Designing a minibinder against a HicB-like antitoxin

The target is a HicB-like antitoxin of toxin-antitoxin system domain-containing protein from Chloroflexota, possibly a single domain of it.

Target sequence: MSDTVVVDEIVIPITVDYLEEDEVYQVSCPWLQGCHAWGETLDEAMRAIPGNVRAMIQACRDKGSPLPPQLERVNLQRPLTLRVAPA

Starting binder: SLKKMAEKILDLYEEVDKMSEEEAKKKLRENRVALMVEALELKEEVEKGLIEEEDESPEEMKKKIDMMISWVNAAPNNPKLALKKLKELIEEMN

The predicted pose of the binder on its target:
């Protein structure tokens, strides 16, 4: 059978802050309240945020909490790539 | 209660602080969704007026719950920072 991998891609918006007290970058997804990632470098934080978005989607679905329309159709049980972009 | 939820999360974070960084991150990643669900359930109880704290509005309680959710979610990428933030929050509750 084929080696083809089906990958859906969703572009998530992010904002960037530098937390001076903690000396880390904090990357946040404005579509999801409280969805952040930390990194000592910006690149590290940006690489982490897609996984944190996936976890928040899962938690919202498990609880039955509403998700924004952009994320309602995300199927976490199949190959899916969340690509970050500045808001 | 809000404090009980925070202490449950703290117990996990203190347990993983004794582990290697890789083991800690794995354990935190495996547990975060369930913890976030519990926190979302607590947030709903606050919204329904089922939980009250002395000198704290429902809005302040929801804000603290949102902070805990964010720290639980982010903990795998910096476990020590998550522990620090949670300890600071618990001290604020006392």
């Amino acid at each position: 059978m084929s080696d083809t991998v089906v990958v859906d891609e969703i572009v998530i918006p992010i904002t960037v802050d530098y937390l001076e007290e903690d000396e880390v970058y904090q990357v946040s997804c404005p579509w999801l309240q409280g969805c952040h990632a930390w990194g000592e470098t910006l690149d590290e934080a940006m690489r982490a945020i897609p996984g944190n978005v996936r976890a928040m989607i899962q938690a919202c679905r498990d609880k039955g909490s509403p998700l924004p329309p952009q994320l309602e159709r995300v199927n976490l049980q199949r190959p899916l790539t969340l690509r970050v972009a500045p808001a | 209660s809000l404090k009980k939820m925070a202490e449950k999360i703290l117990d996990l974070y203190e347990e993983v602080d004794k582990m290697s960084e890789e083991e800690a991150k794995k354990k935190l990643r495996e547990n975060r969704v369930a913890l976030m669900v519990e926190a979302l359930e607590l947030k709903e109880e606050v919204e329904k007026g089922l939980i009250e704290e002395e000198d704290e509005s429902p809005e302040e309680m929801k804000k603290k719950i949102d902070m805990m959710i964010s720290w639980v979610n982010a903990a795998p990428n910096n476990p020590k920072l998550a522990l620090k933030k949670l300890k600071e929050l618990i001290e604020e509750m006392n």

Every structure and outcome here comes from computer prediction, and none has been measured.

1. We begin with N78I, and the predicted effect is positive. Binder position 78 lies in a loop and rests against the target's Trp38 as either asparagine or isoleucine. A nonpolar side chain probably suits that aromatic ring better than an amide does. Although the binder gives up some packing elsewhere, on the target's Gln33, His36 and Trp38, this becomes the best design so far.

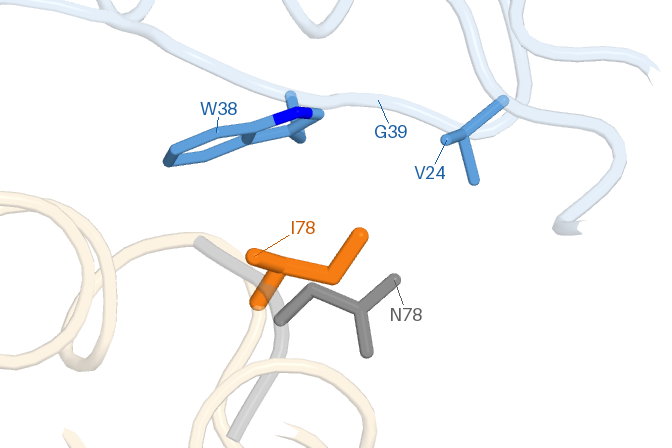
N78I, with the old side chain in gray, the new one in orange, and the target's Val24, Trp38 and Gly39 in blue. In every panel, a dashed line is a polar contact in that particular model; the discussion ignores those that don't recur across predictions.

2. Next comes M36L, in the binder's second helix, with a negative predicted effect. Leucine meets the same residues on a target helix as methionine does, Ala55, Met56 and Ala59, and binder Asn77 even gains a hydrogen bond to target Asn52. The contacts don't explain the setback, though a flexible, unbranched chain may fit this surface better. We keep Met36.

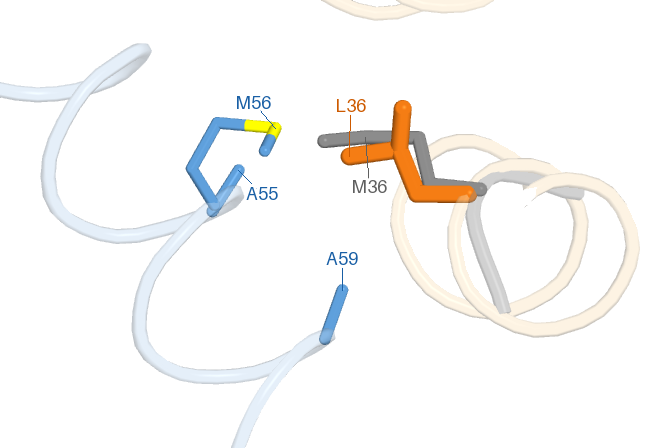
M36L beside the target's Ala55, Met56 and Ala59.

3. With I78T, the predicted effect is negative. Threonine still touches the target's Trp38, but it is smaller than isoleucine and carries a hydroxyl. Both polar residues seen here fare worse than isoleucine, which suggests that the site rewards hydrophobic surface. Ile78 stays.

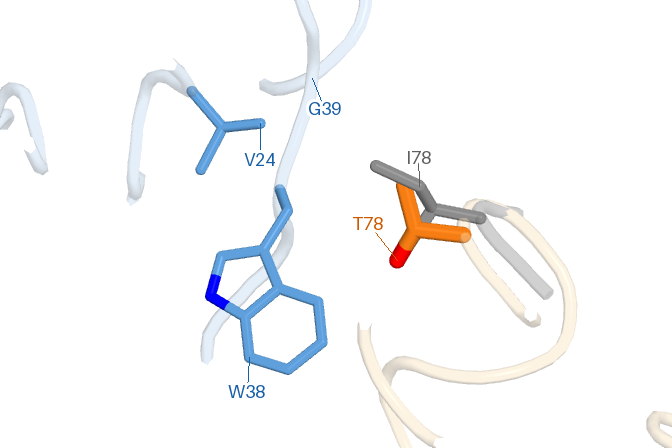
I78T near the target's Val24, Trp38 and Gly39.

4. This variant pairs Y13F in the first helix with K43E in the second, and the predicted effect is positive. Neither position makes steady contact with the target, before or after. What shifts is binder Asn77, which leaves target Ala48, settles against Ala37 and Trp38, and hydrogen-bonds to the Trp38 backbone. The benefit may be indirect, and we cannot assign it to either edit. Both go forward with Ile78 in the best design so far.

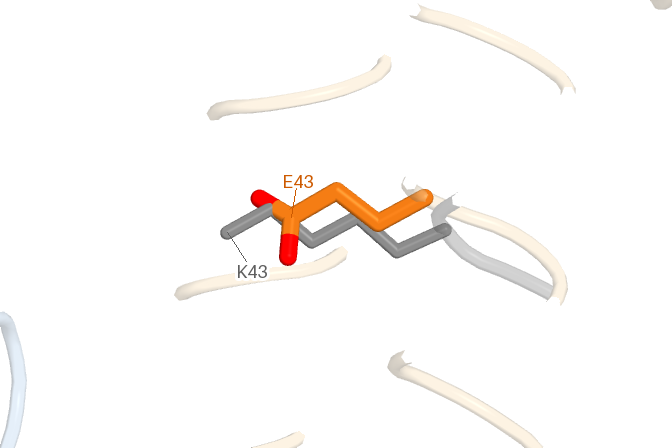
K43E, with no target residue close enough to be drawn.

5. For L81I, in the fourth helix, the predicted effect is strongly negative. Leucine reaches the target's Asp22, Val24 and Trp38, while isoleucine misses Asp22. Binder Asn77 also loses its packing on Ala37 and Trp38 and its hydrogen bond to Asn52. The two side chains are isomers, so shape is the likely issue, with isoleucine branching closer to the backbone. Leu81 remains.

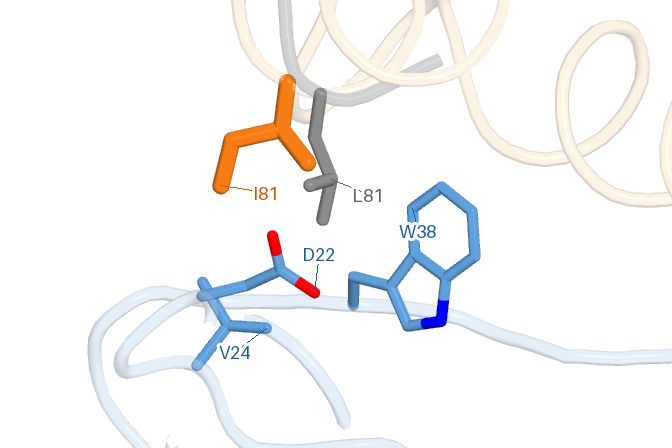
L81I among the target's Asp22, Val24 and Trp38.

6. E44Y, in the second helix, has a large negative predicted effect. The binder's glutamate lies against target Lys63 and forms a salt bridge with it, whereas tyrosine only grazes the lysine. Binder Met36 also comes away from Ala55, and Asn77 trades Ala37 and Trp38 for Ala48. The missing charge and the bulky ring may both contribute, and we keep the glutamate.

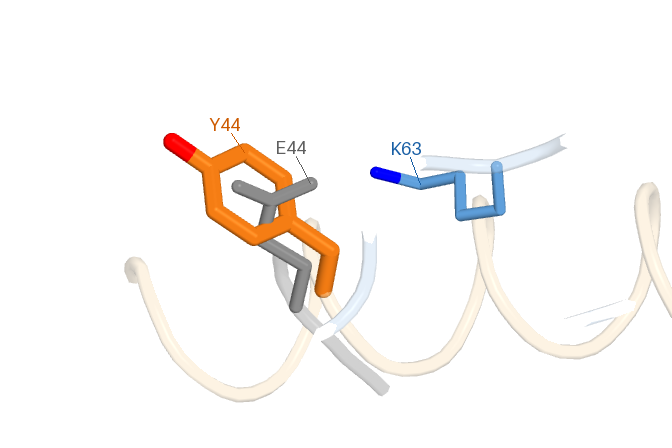
E44Y next to the target's Lys63.

7. Now we combine N77V and L81M, and the predicted effect is strongly negative. Valine, in the third helix, cannot make asparagine's side-chain hydrogen bonds. The links to the target's Ala37, Trp38 and Asn52 disappear, leaving a faint touch on the target's own Glu44. Methionine retains only Trp38 of leucine's three partners, and binder Ile78 loses the contacts it now has with Val24 and Gly39. Either edit could be responsible, and neither is kept.

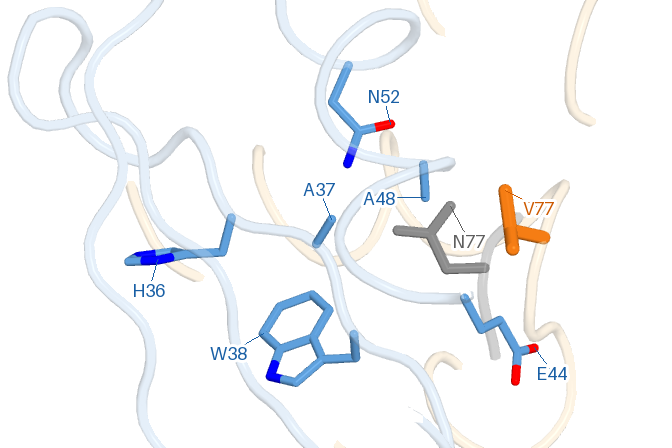
N77V with the target's His36, Ala37, Trp38, Glu44, Ala48 and Asn52.

8. We return to M36L, now on the updated design, and its predicted effect is again negative. Leucine still covers the target's Ala55, Met56 and Ala59. Binder Leu40 adds packing on Met56, and Glu43 adds a hydrogen bond to Gln33, so extra contacts do not guarantee a better design. Methionine is preferred in both backgrounds and stays.

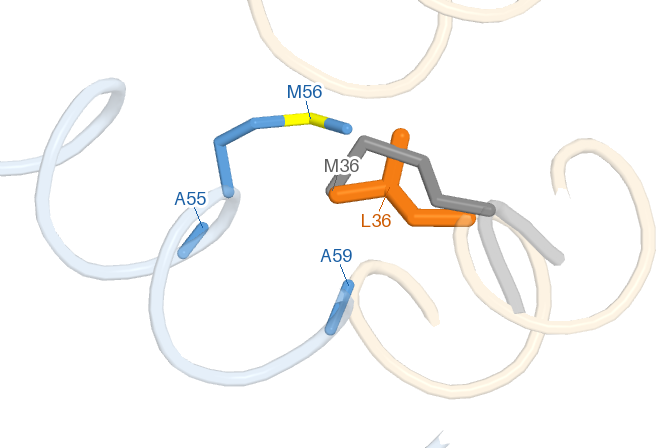
M36L against the target's Ala55, Met56 and Ala59.

9. The predicted effect of N77Q is negative. Glutamine preserves the hydrogen bond to target Asn52, but it lies against Ala48 in place of Ala37 and Trp38, and the bond to the Trp38 backbone is gone. Elsewhere, binder Met36 loses Ala55 and Asp66 loses its hydrogen bond to Gln33. One extra methylene seems to put the amide out of position for linking the target's strand and helix, so Asn77 stays.

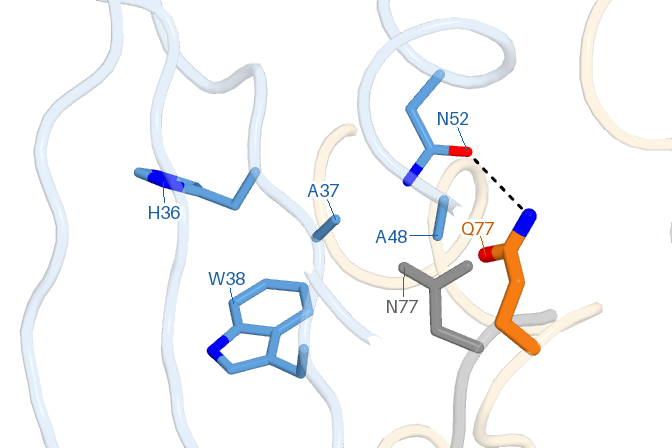
N77Q near the target's His36, Ala37, Trp38, Ala48 and Asn52.

10. R32Y, in the second helix, gives a large negative predicted effect. Arginine hydrogen-bonds to target Asn52 while lying against Ala55. Tyrosine touches both but makes no hydrogen bond, and the binder's packing on Gly34 and Lys63 shifts too, with Ser70 leaving the first and Glu44 the second. A rigid ring is probably a poor substitute for arginine's flexible reach and polar tip. We keep Arg32.

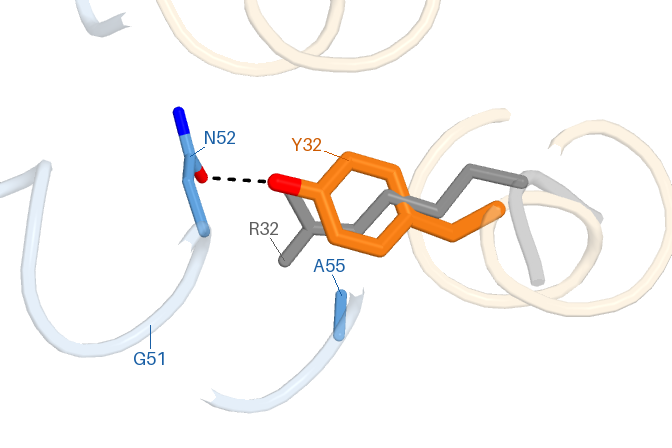
R32Y beside the target's Gly51, Asn52 and Ala55.

11. When V37E and L81A come together, the predicted effect is strongly negative. Valine, in the second helix, sits against the target's Ala59 and Lys63. Glutamate keeps Ala59 but exchanges Lys63 for Asp62, bringing two negative charges close together. Alanine at 81 makes no steady target contact, and binder Asn77 loses its bond to the Trp38 backbone. Repulsion and lost packing are both plausible causes, and both edits are dropped.

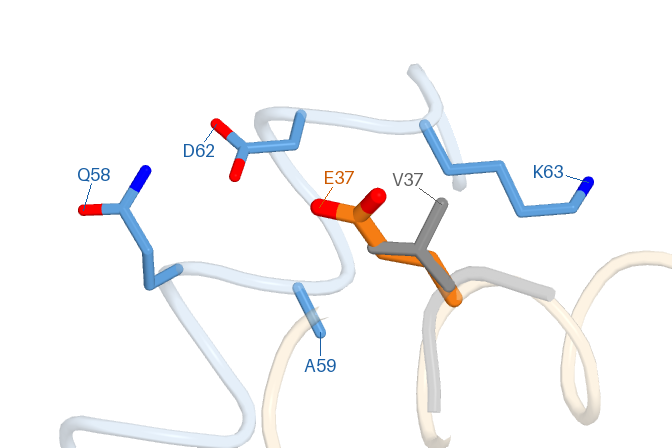
V37E with the target's Gln58, Ala59, Asp62 and Lys63.

12. For A74F, in the third helix, we see a large negative predicted effect. Alanine touches target Trp38, and phenylalanine reaches Ala37 as well. However, binder Asn77 loses Ala37 and its bond to the Trp38 backbone, while Asp66 loses its bond to Gln33. The ring appears to crowd a closely fitted spot, so Ala74 is retained.

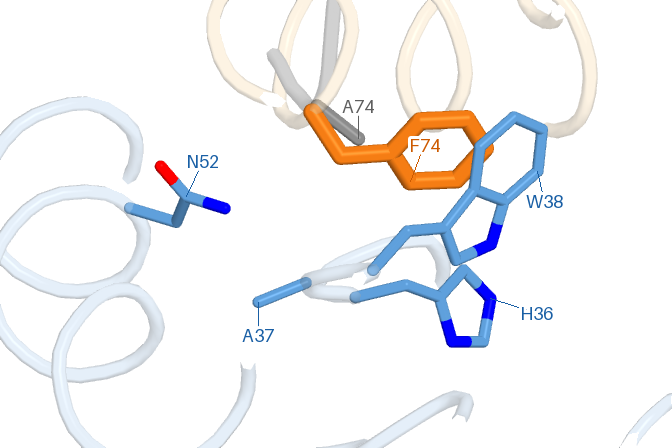
A74F near the target's His36, Ala37, Trp38 and Asn52.

13. Here E44D joins N77Q, and the predicted effect is negative. Aspartate maintains both the packing and the salt bridge with target Lys63. Glutamine again holds Asn52 but exchanges Ala37 and Trp38 for Ala48. Since N77Q alone has a similar outcome, it could account for this one, and aspartate may be tolerated. Neither edit goes forward.

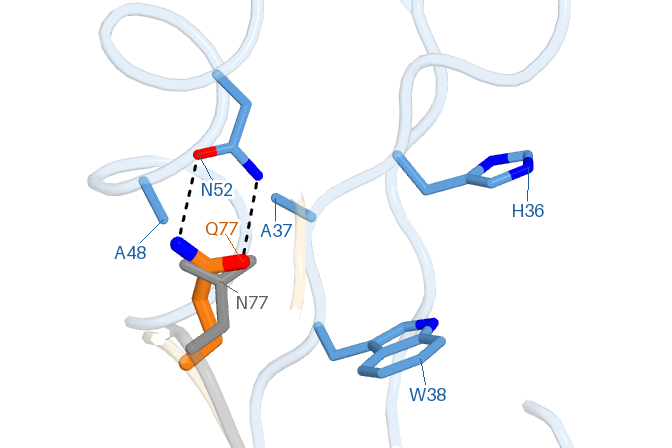
N77Q alongside the target's His36, Ala37, Trp38, Ala48 and Asn52.

14. N73L and N77E, both in the third helix, have a strongly negative predicted effect together. Leucine still touches target Asn52 but cannot reproduce the hydrogen bond from Asn73 to its backbone. Glutamate touches only Ala48 and makes neither of Asn77's hydrogen bonds. Each edit removes an amide that can donate hydrogen bonds, a likely cost that we cannot divide between them. Both asparagines stay.

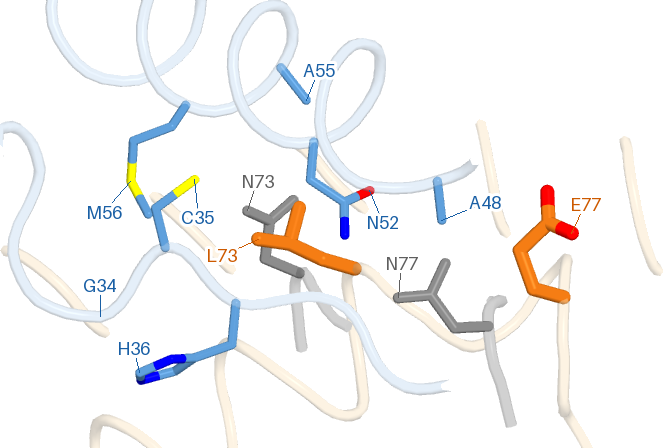
N73L and N77E with the target's Gly34, Cys35, His36, Ala48, Asn52, Met56 and Ala55.

15. With L40V and A74V, the predicted effect is large and negative. Beforehand, Leu40 in the second helix lies against the target's Ala59 and Lys63, and Ala74 against Trp38. The variant has no reliably modelled placement on the target, so we have no new contacts to read. Valine might be too short at 40 or too bulky at 74, but that is conjecture, and we discard the pair.

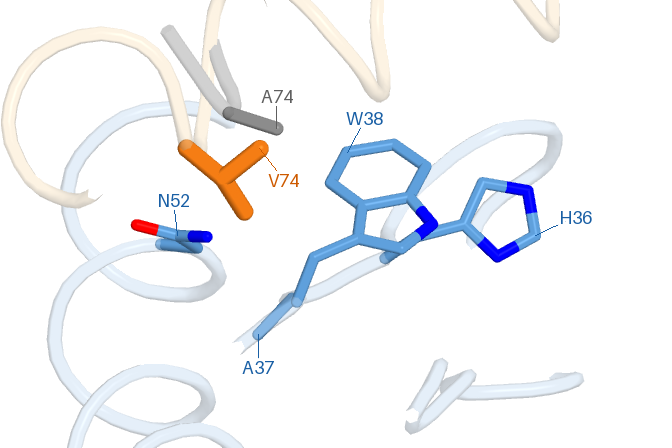
A74V near the target's His36, Ala37, Trp38 and Asn52.

16. The edit E41T, in the second helix, has a negative predicted effect. Both side chains touch target Lys63, but threonine lacks the negative charge that may complement the lysine even without a salt bridge. Farther away, binder Asn77 moves from Ala37 and Trp38 to Ala48, losing its backbone hydrogen bond. We hold on to Glu41.

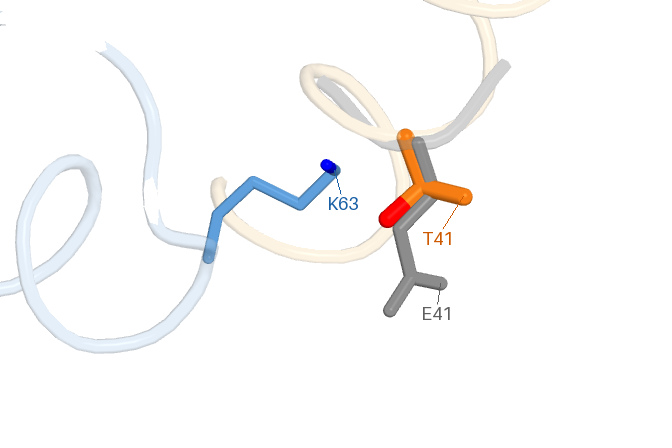
E41T beside the target's Lys63.

17. For R32K with E44A, the predicted effect is negative. Lysine keeps the hydrogen bond to target Asn52 but loses Ala55, while alanine gives up the salt bridge and scarcely reaches Lys63. Either loss could matter. The setback is milder than with E44Y, hinting that tyrosine's cost goes beyond the missing charge. Neither edit is adopted.

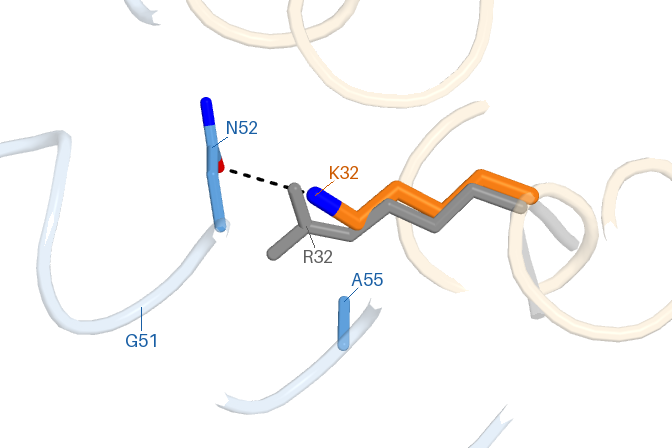
R32K near the target's Gly51, Asn52 and Ala55.

18. W71Y, in the third helix, has an essentially neutral predicted effect. Tyrosine rests against target Trp38 just as tryptophan does, so either aromatic side chain seems adequate. With no clear gain, the best design so far keeps Trp71.

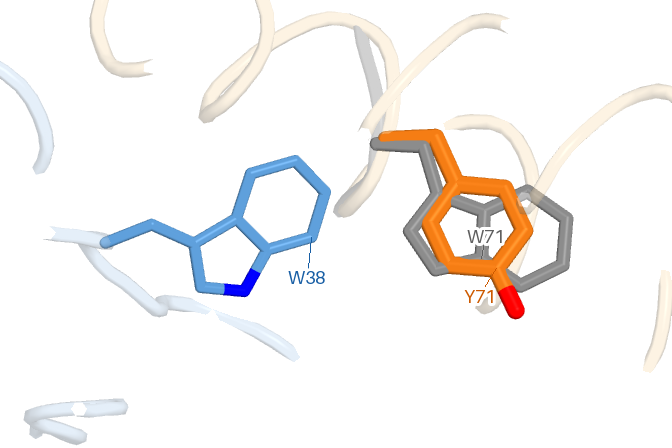
W71Y against the target's Trp38.

19. Pairing R32K with S70R produces a strongly negative predicted effect. Lysine again bonds to target Asn52 without touching Ala55. In the third helix, serine touches Gly34, and arginine extends to His36 as well. The drop is larger than when R32K accompanies E44A, which casts suspicion on arginine's bulk or charge at 70, although S70R is never tested alone. Both edits are set aside.

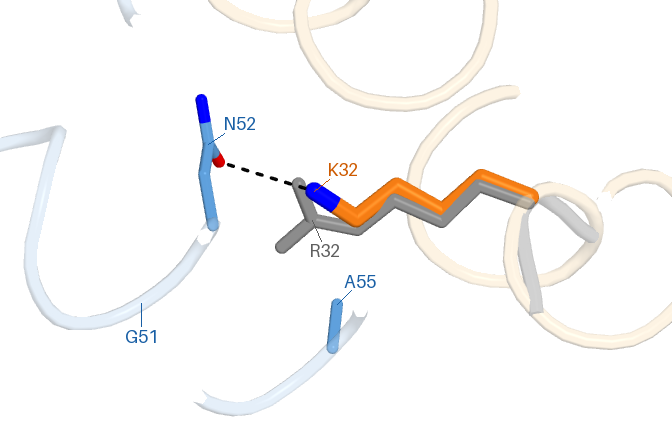
R32K with the target's Gly51, Asn52 and Ala55.

The best design overall is variant 4, carrying Y13F, K43E and N78I. It is predicted to be far better than the starting binder, and its interface is modelled with confidence.

Final binder: SLKKMAEKILDLFEEVDKMSEEEAKKKLRENRVALMVEALELEEEVEKGLIEEEDESPEEMKKKIDMMISWVNAAPNIPKLALKKLKELIEEMN

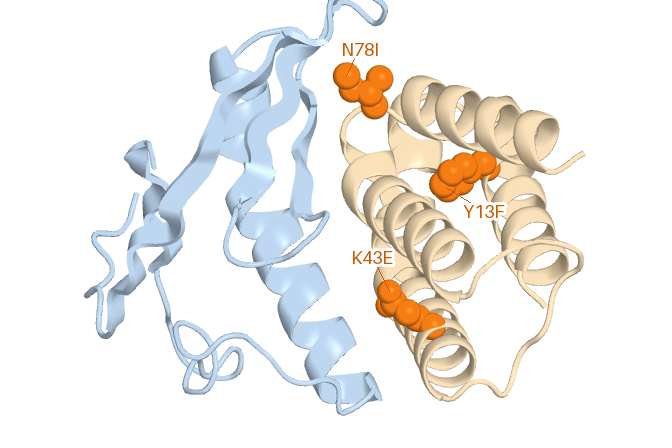
The whole final complex, with the target in pale blue, the binder in pale orange, and side chains that differ from the start as orange spheres.

So what does this target want from a binder? Around its Trp38 and Val24, the predictions favor closely fitted hydrophobic side chains: isoleucine at binder position 78, leucine at 81, a small alanine at 74, and tryptophan or tyrosine at 71. They also favor asparagine at 77, which links the target's Trp38 backbone to its Asn52. Binder Asn73 and Arg32 make further hydrogen bonds to Asn52, though position 73 is only ever edited alongside another.

Along the target helix from Ala55 to Lys63, the predictions favor methionine at binder position 36 and acidic residues at 41 and 44, facing the lysine. Binder Val37 and Leu40 add nonpolar packing there, with support only from paired edits. Binder Val33, Ile69 and the salt bridges from Lys84 and Lys85 to target Asp22 also belong to the modelled interface, but are never varied.

The predictions discourage aromatic rings at binder positions 32, 44 and 74, polar residues at 78, a longer side chain at 77 and, less certainly, a negative charge at 37 or arginine at 70. Even swaps as mild as M36L and L81I fare worse, so the models favor matching a side chain's shape as well as its chemistry.